# Reading a nanobody interface through its substitutions

The binder covers a patch of strands and neighbouring loops on a type 1 periplasmic binding fold superfamily protein from Bacteroidota. It is a nanobody (VHH), with CDR3 lying along one target strand and CDR2 and framework residues touching others.

Target sequence: MKTFQIFSLLIISTLFFSCTDESDNSVKPGITINPNTEELITTVQIHLSDTNHVIIDTVAFNDPDGDGGNPPTIDTLMLQAGQSYLVNLKFIDASNPLSIKDITAEIEIEADEHLVCFDQTNIAGLSINKTDSDGNYELGLKSKWKLSPSASSNKGILKLTLKHQPDVKDGTCTPGDTDVEINFPVIIN

Starting binder: QVQLQESGGGLVQAGGSLRLSCAASGSITSILEMGWYRQAPGKQRELVAHSLDDGTTYYADSVKGRFTISRDNAKNTVYLQMNSLKPEDTAVYYCNALIALTPRRYAEYWGQGTQVTVSS

Predicted structure:
Amino acid sequence: MKTFQIFSLLIISTLFFSCTDESDNSVKPGITINPNTEELITTVQIHLSDTNHVIIDTVAFNDPDGDGGNPPTIDTLMLQAGQSYLVNLKFIDASNPLSIKDITAEIEIEADEHLVCFDQTNIAGLSINKTDSDGNYELGLKSKWKLSPSASSNKGILKLTLKHQPDVKDGTCTPGDTDVEINFPVIIN
Amino acid sequence: QVQLQESGGGLVQAGGSLRLSCAASGSITSILEMGWYRQAPGKQRELVAHSLDDGTTYYADSVKGRFTISRDNAKNTVYLQMNSLKPEDTAVYYCNALIALTPRRYAEYWGQGTQVTVSS
């Protein structure tokens, strides 16, 4: 039942709270995020533009049900050999359809506690250079991607990970906890 | 409507070997990726190895040279041969698969996990 799935998702959310006060989650209007509430990430979008900032594609991971009967869905990155892209990531909590949260904005505010990690070991011919930082280390919400001209017909997997690294960020993907991890299929044409 | 069934876990002494299997069943169109993750107590789940449908493989650095992933596409089954096992390999091992919904969209499935315990 879809109602049961929503309830199960909320139960999973409470497992991430160790010292959470049970404050009213329906603060309205001017919704204030309770600092003890863990944010869910139901949706991750990869926004691809050309170097003239013209939108080319949006590629999404989507898991609005959480642990329900429906598995997450993952779009394929359809990339062109020899092409360069400007890439912006969006992270969204759509677990409550009446109160969709922009998690990207929270990551920007807490940039010194977050790191986006790209693992390219399973896809040849893709180069990713992050273009944003927290002032000391890279962040990864914005990047430039370049496809080798010889990469046509390559396929594989790009692993995208969002790390939460409060007080332990060191520029690597090792410390901290994983907020979300996604295996995006990639096809280079 | 797709199920992943792991098998082959158990208790083994350090330096020993185990072979894990994971079979996918149900409404299967095509499987791009099958792989293995593991989660030790108090740790987050980590990718161990995976195999694409064209035979391309990936291994975590901690298992390179000791673990071998293989895949039987006809049986929709992935195997993990684990040699030279260490106490640090003790974890629940989960099967993972990306199964096509459309030519451009995949659904991600997980097995229930199988315990591997490596004693000193």
């Amino acid at each position: 039942m879809k109602t049961f799935q929503i309830f199960s998702l909320l139960i999973i959310s409470t497992l991430f709270f160790s010292c959470t006060d049970e404050s009213d989650n329906s603060v309205k209007p001017g919704i204030t995020i309770n600092p003890n509430t863990e944010e869910l990430i139901t949706t991750v979008q990869i926004h691809l533009s050309d170097t003239n900032h013209v939108i080319i594609d949006t590629v999404a991971f989507n898991d609005p049900d959480g642990d329900g009967g429906n598995p997450p869905t993952i779009d394929t990155l359809m990339l062109q050999a020899g092409q360069s892209y400007l890439v912006n990531l969006k992270f969204i909590d759509a677990s409550n359809p009446l109160s969709i949260k922009d998690i990207t904005a929270e990551i920007e505010i807490e940039a010194d506690e977050h790191l986006v990690c790209f693992d390219q070991t399973n896809i040849a011919g893709l180069s990713i250079n992050k273009t944003d930082s927290d002032g000391n280390y890279e962040l990864g919400l914005k990047s430039k991607w370049k496809l080798s001209p010889s990469a046509s017909s390559n396929k594989g997997i790009l692993k995208l990970t969002l790390k939460h690294q409060p007080d332990v960020k060191d520029g690597t993907c090792t410390p901290g906890d994983t907020d979300v991890e996604i295996n995006f299929p990639v096809i280079i044409n | 409507q797709v199920q992943l069934q792991e098998s082959g876990g158990g208790l083994v002494q350090a330096g020993g070997s185990l072979r894990l299997s994971c079979a996918a069943s149900g409404s299967i169109t095509s499987i791009l990726e099958m792989g293995w993750y593991r989660q030790a107590p108090g740790k987050q789940r980590e990718l161990v190895a995976h195999s694409l449908d064209d035979g391309t493989t990936y291994y975590a650095d901690s298992v390179k040279g000791r673990f071998t992933i293989s895949r039987d596409n006809a049986k929709n089954t992935v195997y993990l041969q684990m040699n030279s096992l260490k106490p640090e390999d003790t974890a629940v091992y989960y099967c993972n698969a990306l199964i096509a919904l459309t030519p451009r969209r995949y659904a991600e499935y997980w097995g229930q996990g199988t315990q591997v315990t490596v004693s000193s």

All structures here are computer models, and every effect on binding is predicted from them, not measured. Numbering is sequential along each chain, without an antibody scheme. Each variant is built on and compared with the incumbent, the best design so far.

## Variant 1

In CDR3, I99 has no steady target contact and L101 grazes target T73. Y106 pairs its backbone with target I74 and packs against target P185. What does I99V/L101I/Y106N do?

Result: The combination is predicted to be beneficial and becomes the incumbent. The pose shifts. N106 keeps the backbone pairing and adds side-chain hydrogen bonds to the target's I74 backbone and T76. V99 and I101 gain no contacts, making N106 the likeliest contributor, though it is not isolated.

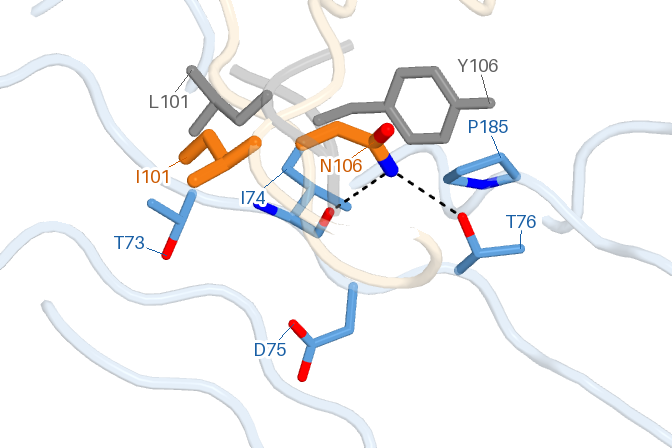
Y106N and L101I near target T73–T76 and P185, with old side chains gray, new ones orange and target residues blue. Here and below, any dashes link polar atoms that lie close in one sampled model; the description keeps to bonds found in a majority of the models.

## Variant 2

N106 now hydrogen-bonds to target I74 and T76. How does N106L fare?

Result: Predicted affinity falls sharply, and no reliable binding pose emerges. Leucine is similar in size to asparagine, but its side chain cannot hydrogen-bond, which probably matters here.

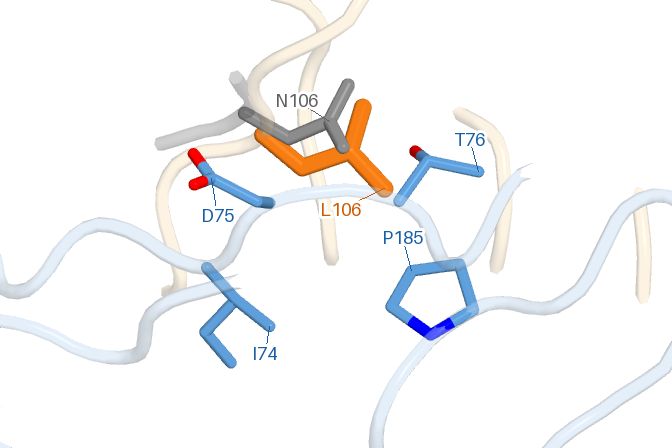
N106L beside target I74, D75, T76 and P185.

## Variant 3

What if N106F replaces those same bonding groups with an aromatic ring?

Result: This is predicted to be strongly deleterious. F106 retains the backbone pairing and rests on target P185, but that packing apparently cannot replace the two side-chain hydrogen bonds.

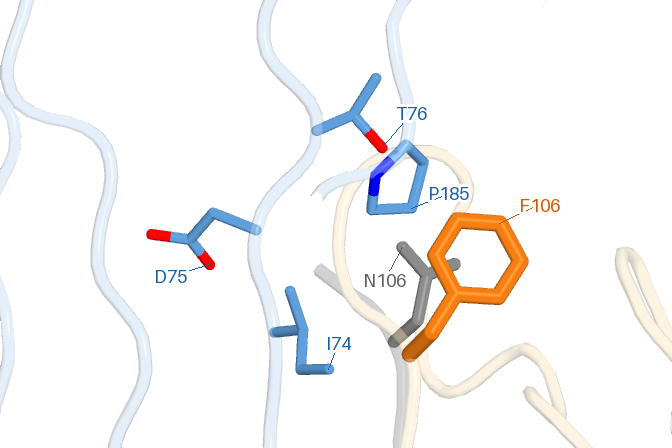
N106F with target I74, D75, T76 and P185.

## Variant 4

E33 in CDR1 has no steady target contact in the incumbent. What follows from E33L?

Result: Predicted affinity rises, and E33L is carried forward. L33 packs against target I157, a nonpolar neighbour that plausibly suits leucine better than a carboxylate.

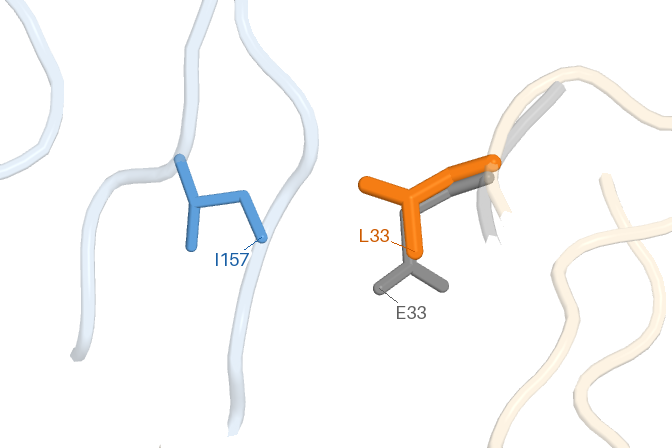
E33L next to target I157.

## Variant 5

R104 in CDR3 forms a salt bridge with target D57, pairs backbones with T76 and packs against M78. What is the effect of R104N?

Result: The substitution is predicted to be neutral and is not kept. N104 loses the salt bridge but preserves the other contacts, suggesting that this charge pair adds little.

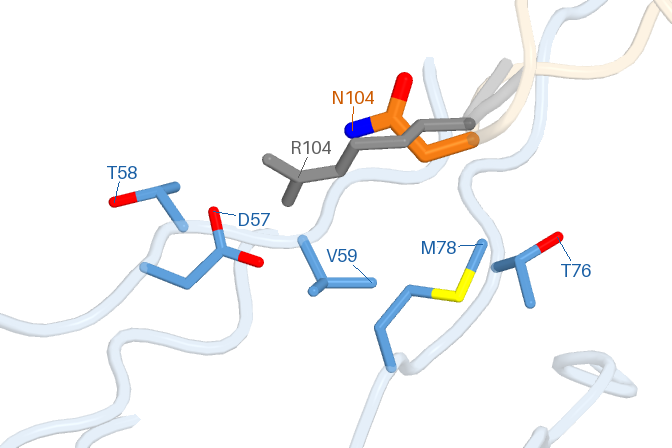
R104N with target D57, T58, V59, T76 and M78.

## Variant 6

E108 in CDR3 pairs its backbone with target P72 and leans on target I74. Does E108M change anything?

Result: Predicted affinity holds level, so the incumbent stays. In a shifted pose, M108 keeps the pairing and packs against target F61, P72 and I74. The contacts do not explain why this extra packing brings no gain.

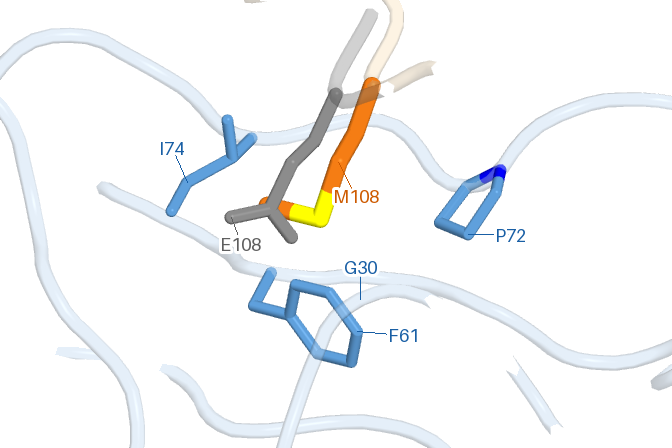
E108M among target G30, F61, P72 and I74.

## Variant 7

R105 in CDR3 lies against target T73 and forms a salt bridge with target D75. What happens with R105G?

Result: The change is predicted to be damaging. G105 only brushes target I74 and D75. Removing the side chain costs contact, and glycine may also loosen the paired backbone on either side.

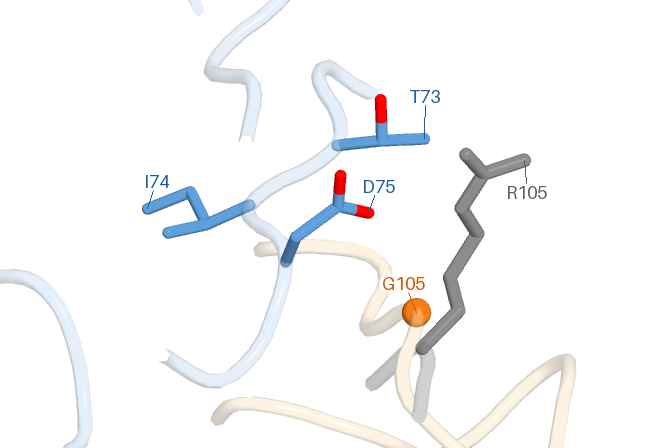
R105G alongside target T73, I74 and D75.

## Variant 8

P103 in CDR3 makes only glancing contact with target M78. How does P103L compare?

Result: It is predicted to be tolerated, without displacing the incumbent. Leucine is just as marginal to the interface, which probably explains the indifference.

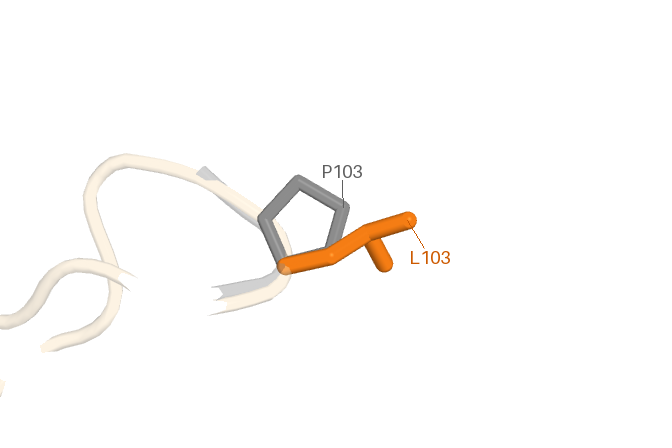
P103L, with no target residue near enough to draw.

## Variant 9

E108 contacts target P72 and I74. What comes of shortening it with E108D?

Result: Predicted affinity is essentially unchanged, and E108 stays. D108 touches both residues and keeps the backbone pairing, which seems to matter more than side-chain length.

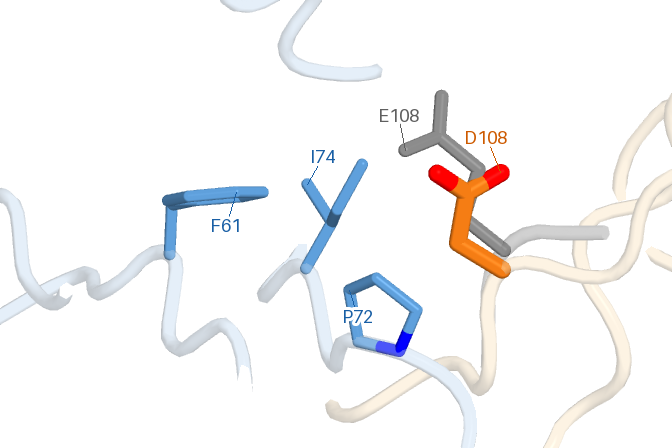
E108D near target F61, P72 and I74.

## Variant 10

D54 in CDR2 rests against target K155, L98 in CDR3 against target P185, and E108 against target I74. What does D54E/L98A/E108D do?

Result: Together they are predicted to be deleterious. E54 gains a salt bridge with K155, but A98 loses P185 and D108 loses I74. Since E108D alone is neutral, lost packing at 98 is a plausible cause, although D54E cannot be excluded.

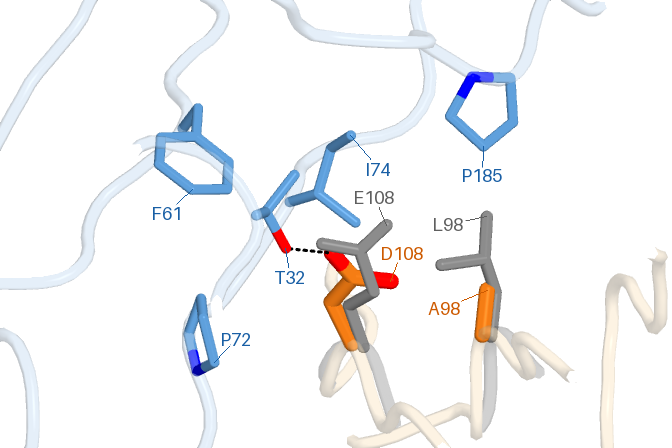
E108D and L98A with target T32, F61, P72, I74 and P185.

## Variant 11

R105 contacts target T73 and the charge of D75. What is expected from R105F?

Result: The substitution is predicted to be neutral and is set aside. The pose shifts, and F105 packs against D75 without a salt bridge. Taken with glycine, this suggests that 105 needs a substantial side chain more than a charge.

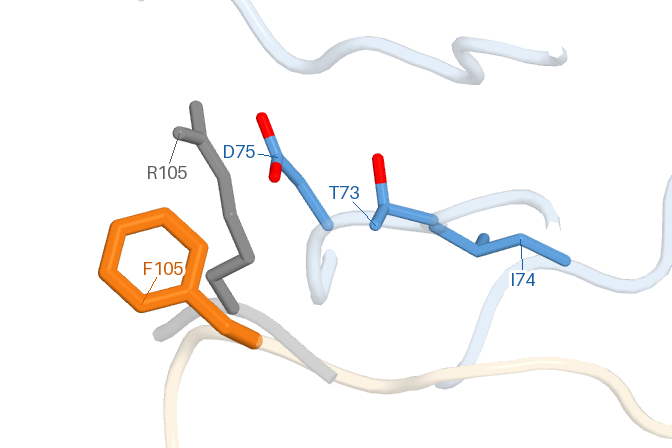
R105F beside target T73, I74 and D75.

## Variant 12

The N106 side chain bonds to the target's I74 backbone and T76. How does N106W perform?

Result: Predicted affinity falls. W106 retains the backbone pairing and a hydrogen bond to T76 but loses the side-chain bond to I74. Keeping one polar contact may be why its penalty is smaller than that of leucine or phenylalanine.

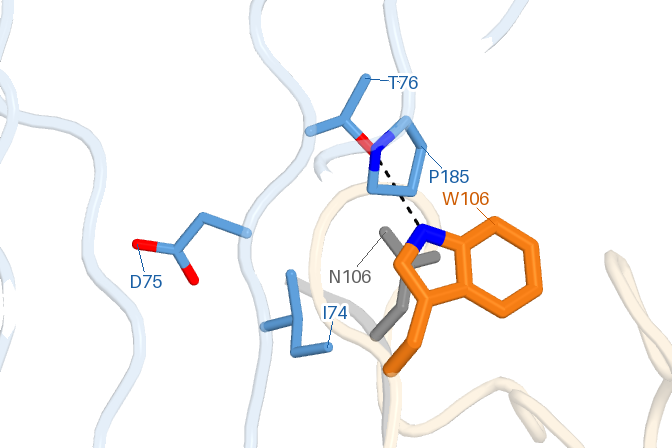
N106W with target I74, D75, T76 and P185.

## Variant 13

In CDR2, H50 grazes target I157 and T56 grazes target K155, while N106 bonds to target I74 and T76. What about H50L/T56L/N106V?

Result: The set is predicted to be damaging. The pose shifts, and neither leucine makes firm contact. V106 keeps the backbone pairing but trades side-chain hydrogen bonds for packing on I74, a likely cost that is not isolated here.

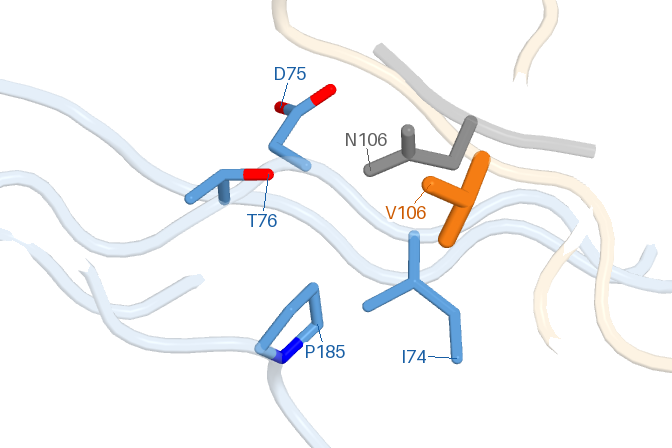
N106V near target I74, D75, T76 and P185.

## Variant 14

In CDR2, D54 touches target K155 and Y58 touches target N122, while N106 pairs with target I74. What follows from D54L/Y58M/N106P?

Result: Predicted affinity drops steeply, and the model finds no convincing pose. Proline lacks both a backbone NH and a polar side chain, so it could disrupt the pairing, though the other substitutions may contribute.

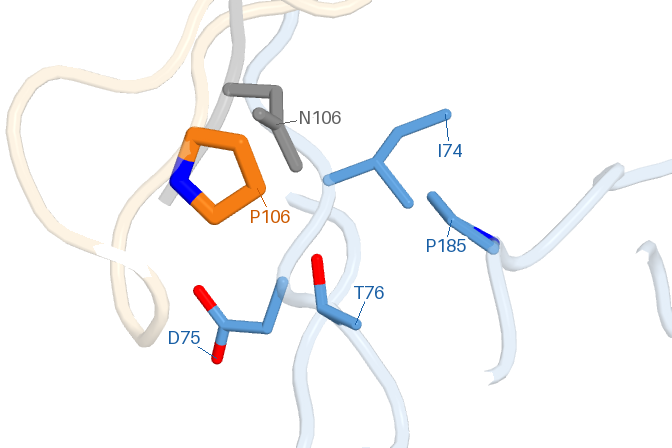
N106P beside target I74, D75, T76 and P185.

## Variant 15

R105 contacts target T73 and D75, N106 target I74 and T76, and E108 target P72 and I74. How does R105N/N106Y/E108W fare?

Result: The trio is predicted to be severely deleterious, leaving no dependable pose. Losing N106 fits the earlier pattern, but the three effects cannot be separated.

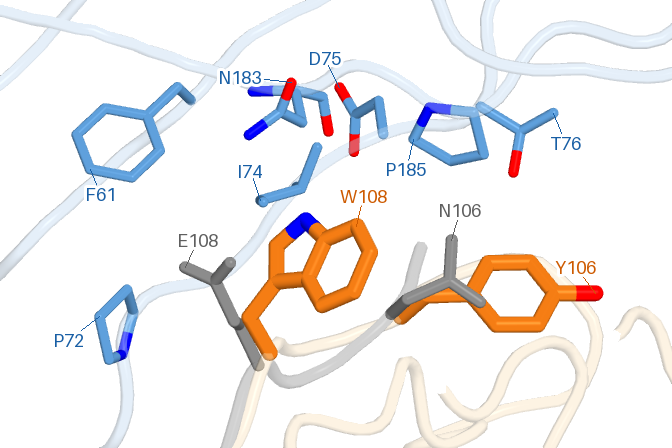
N106Y and E108W, overlaid on the earlier design's pose, with target F61, P72, I74–T76, N183 and P185.

## Variant 16

Y58 in CDR2 packs against target N122. What does the much smaller side chain of Y58S do?

Result: Y58S is predicted to be advantageous and joins the incumbent. The pose shifts, with S58 packing against and hydrogen-bonding to target T121, while framework Q44 regains a bond to the target's T178 backbone. A small hydroxyl side chain may let this face settle more comfortably.

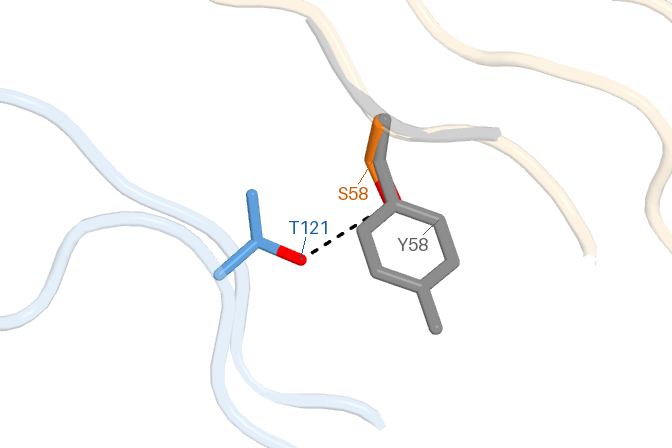
Y58S at target T121, with the old binder overlaid on the new pose.

## Variant 17

A107 in CDR3 sits against target P71. What is the effect of A107W?

Result: It is predicted to be tolerated, with no gain, so alanine stays. W107 spreads over target N70, P71 and T73, but binder R104 loses its bonds to target T58 and D75. These changes may cancel.

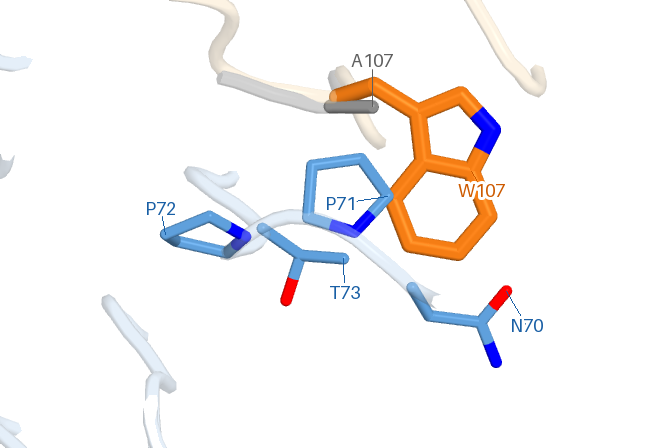
A107W against target N70, P71, P72 and T73.

## The final design

The best design is variant 16, carrying E33L/Y58S/I99V/L101I/Y106N. Its modelled interface is confident, and its predicted binding is far better than that of the starting binder.

Final binder: QVQLQESGGGLVQAGGSLRLSCAASGSITSILLMGWYRQAPGKQRELVAHSLDDGTTSYADSVKGRFTISRDNAKNTVYLQMNSLKPEDTAVYYCNALVAITPRRNAEYWGQGTQVTVSS

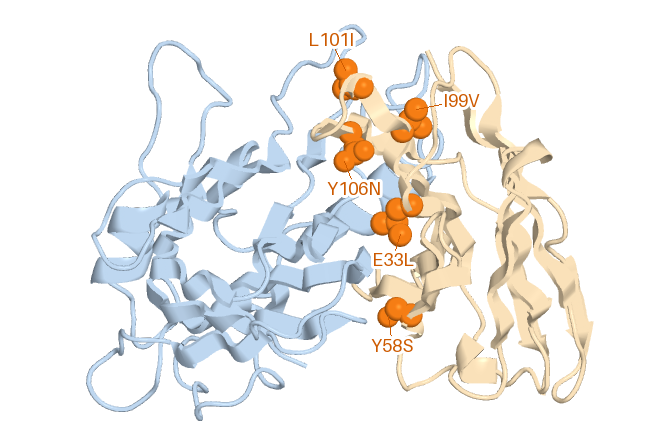
The final complex, with target pale blue, binder pale orange and side chains that differ from the start as orange spheres.

## What this target wants

The predictions favor a CDR3 whose backbone at 104, 106 and 108 pairs with target T76, I74 and P72. Position 106 is the most demanding. Asparagine supplies two further hydrogen bonds there, and every variant replacing it is predicted to bind worse.

They also favor a substantial side chain at 105, serine at 58 facing target T121, and leucine at 33, although its contact with target I157 does not persist in the final model. Leucine at 98, against target P185, is probably worth keeping. Binder L32, L52 and D53 around target K155, and Y37 at target N183, provide modelled support that no substitution tests.

Positions 103, 104, 107 and 108 accept the single substitutions tried, but added packing at 107 or 108 brings no predicted gain. The predictions argue against nonpolar or aromatic side chains at 106 and against glycine at 105.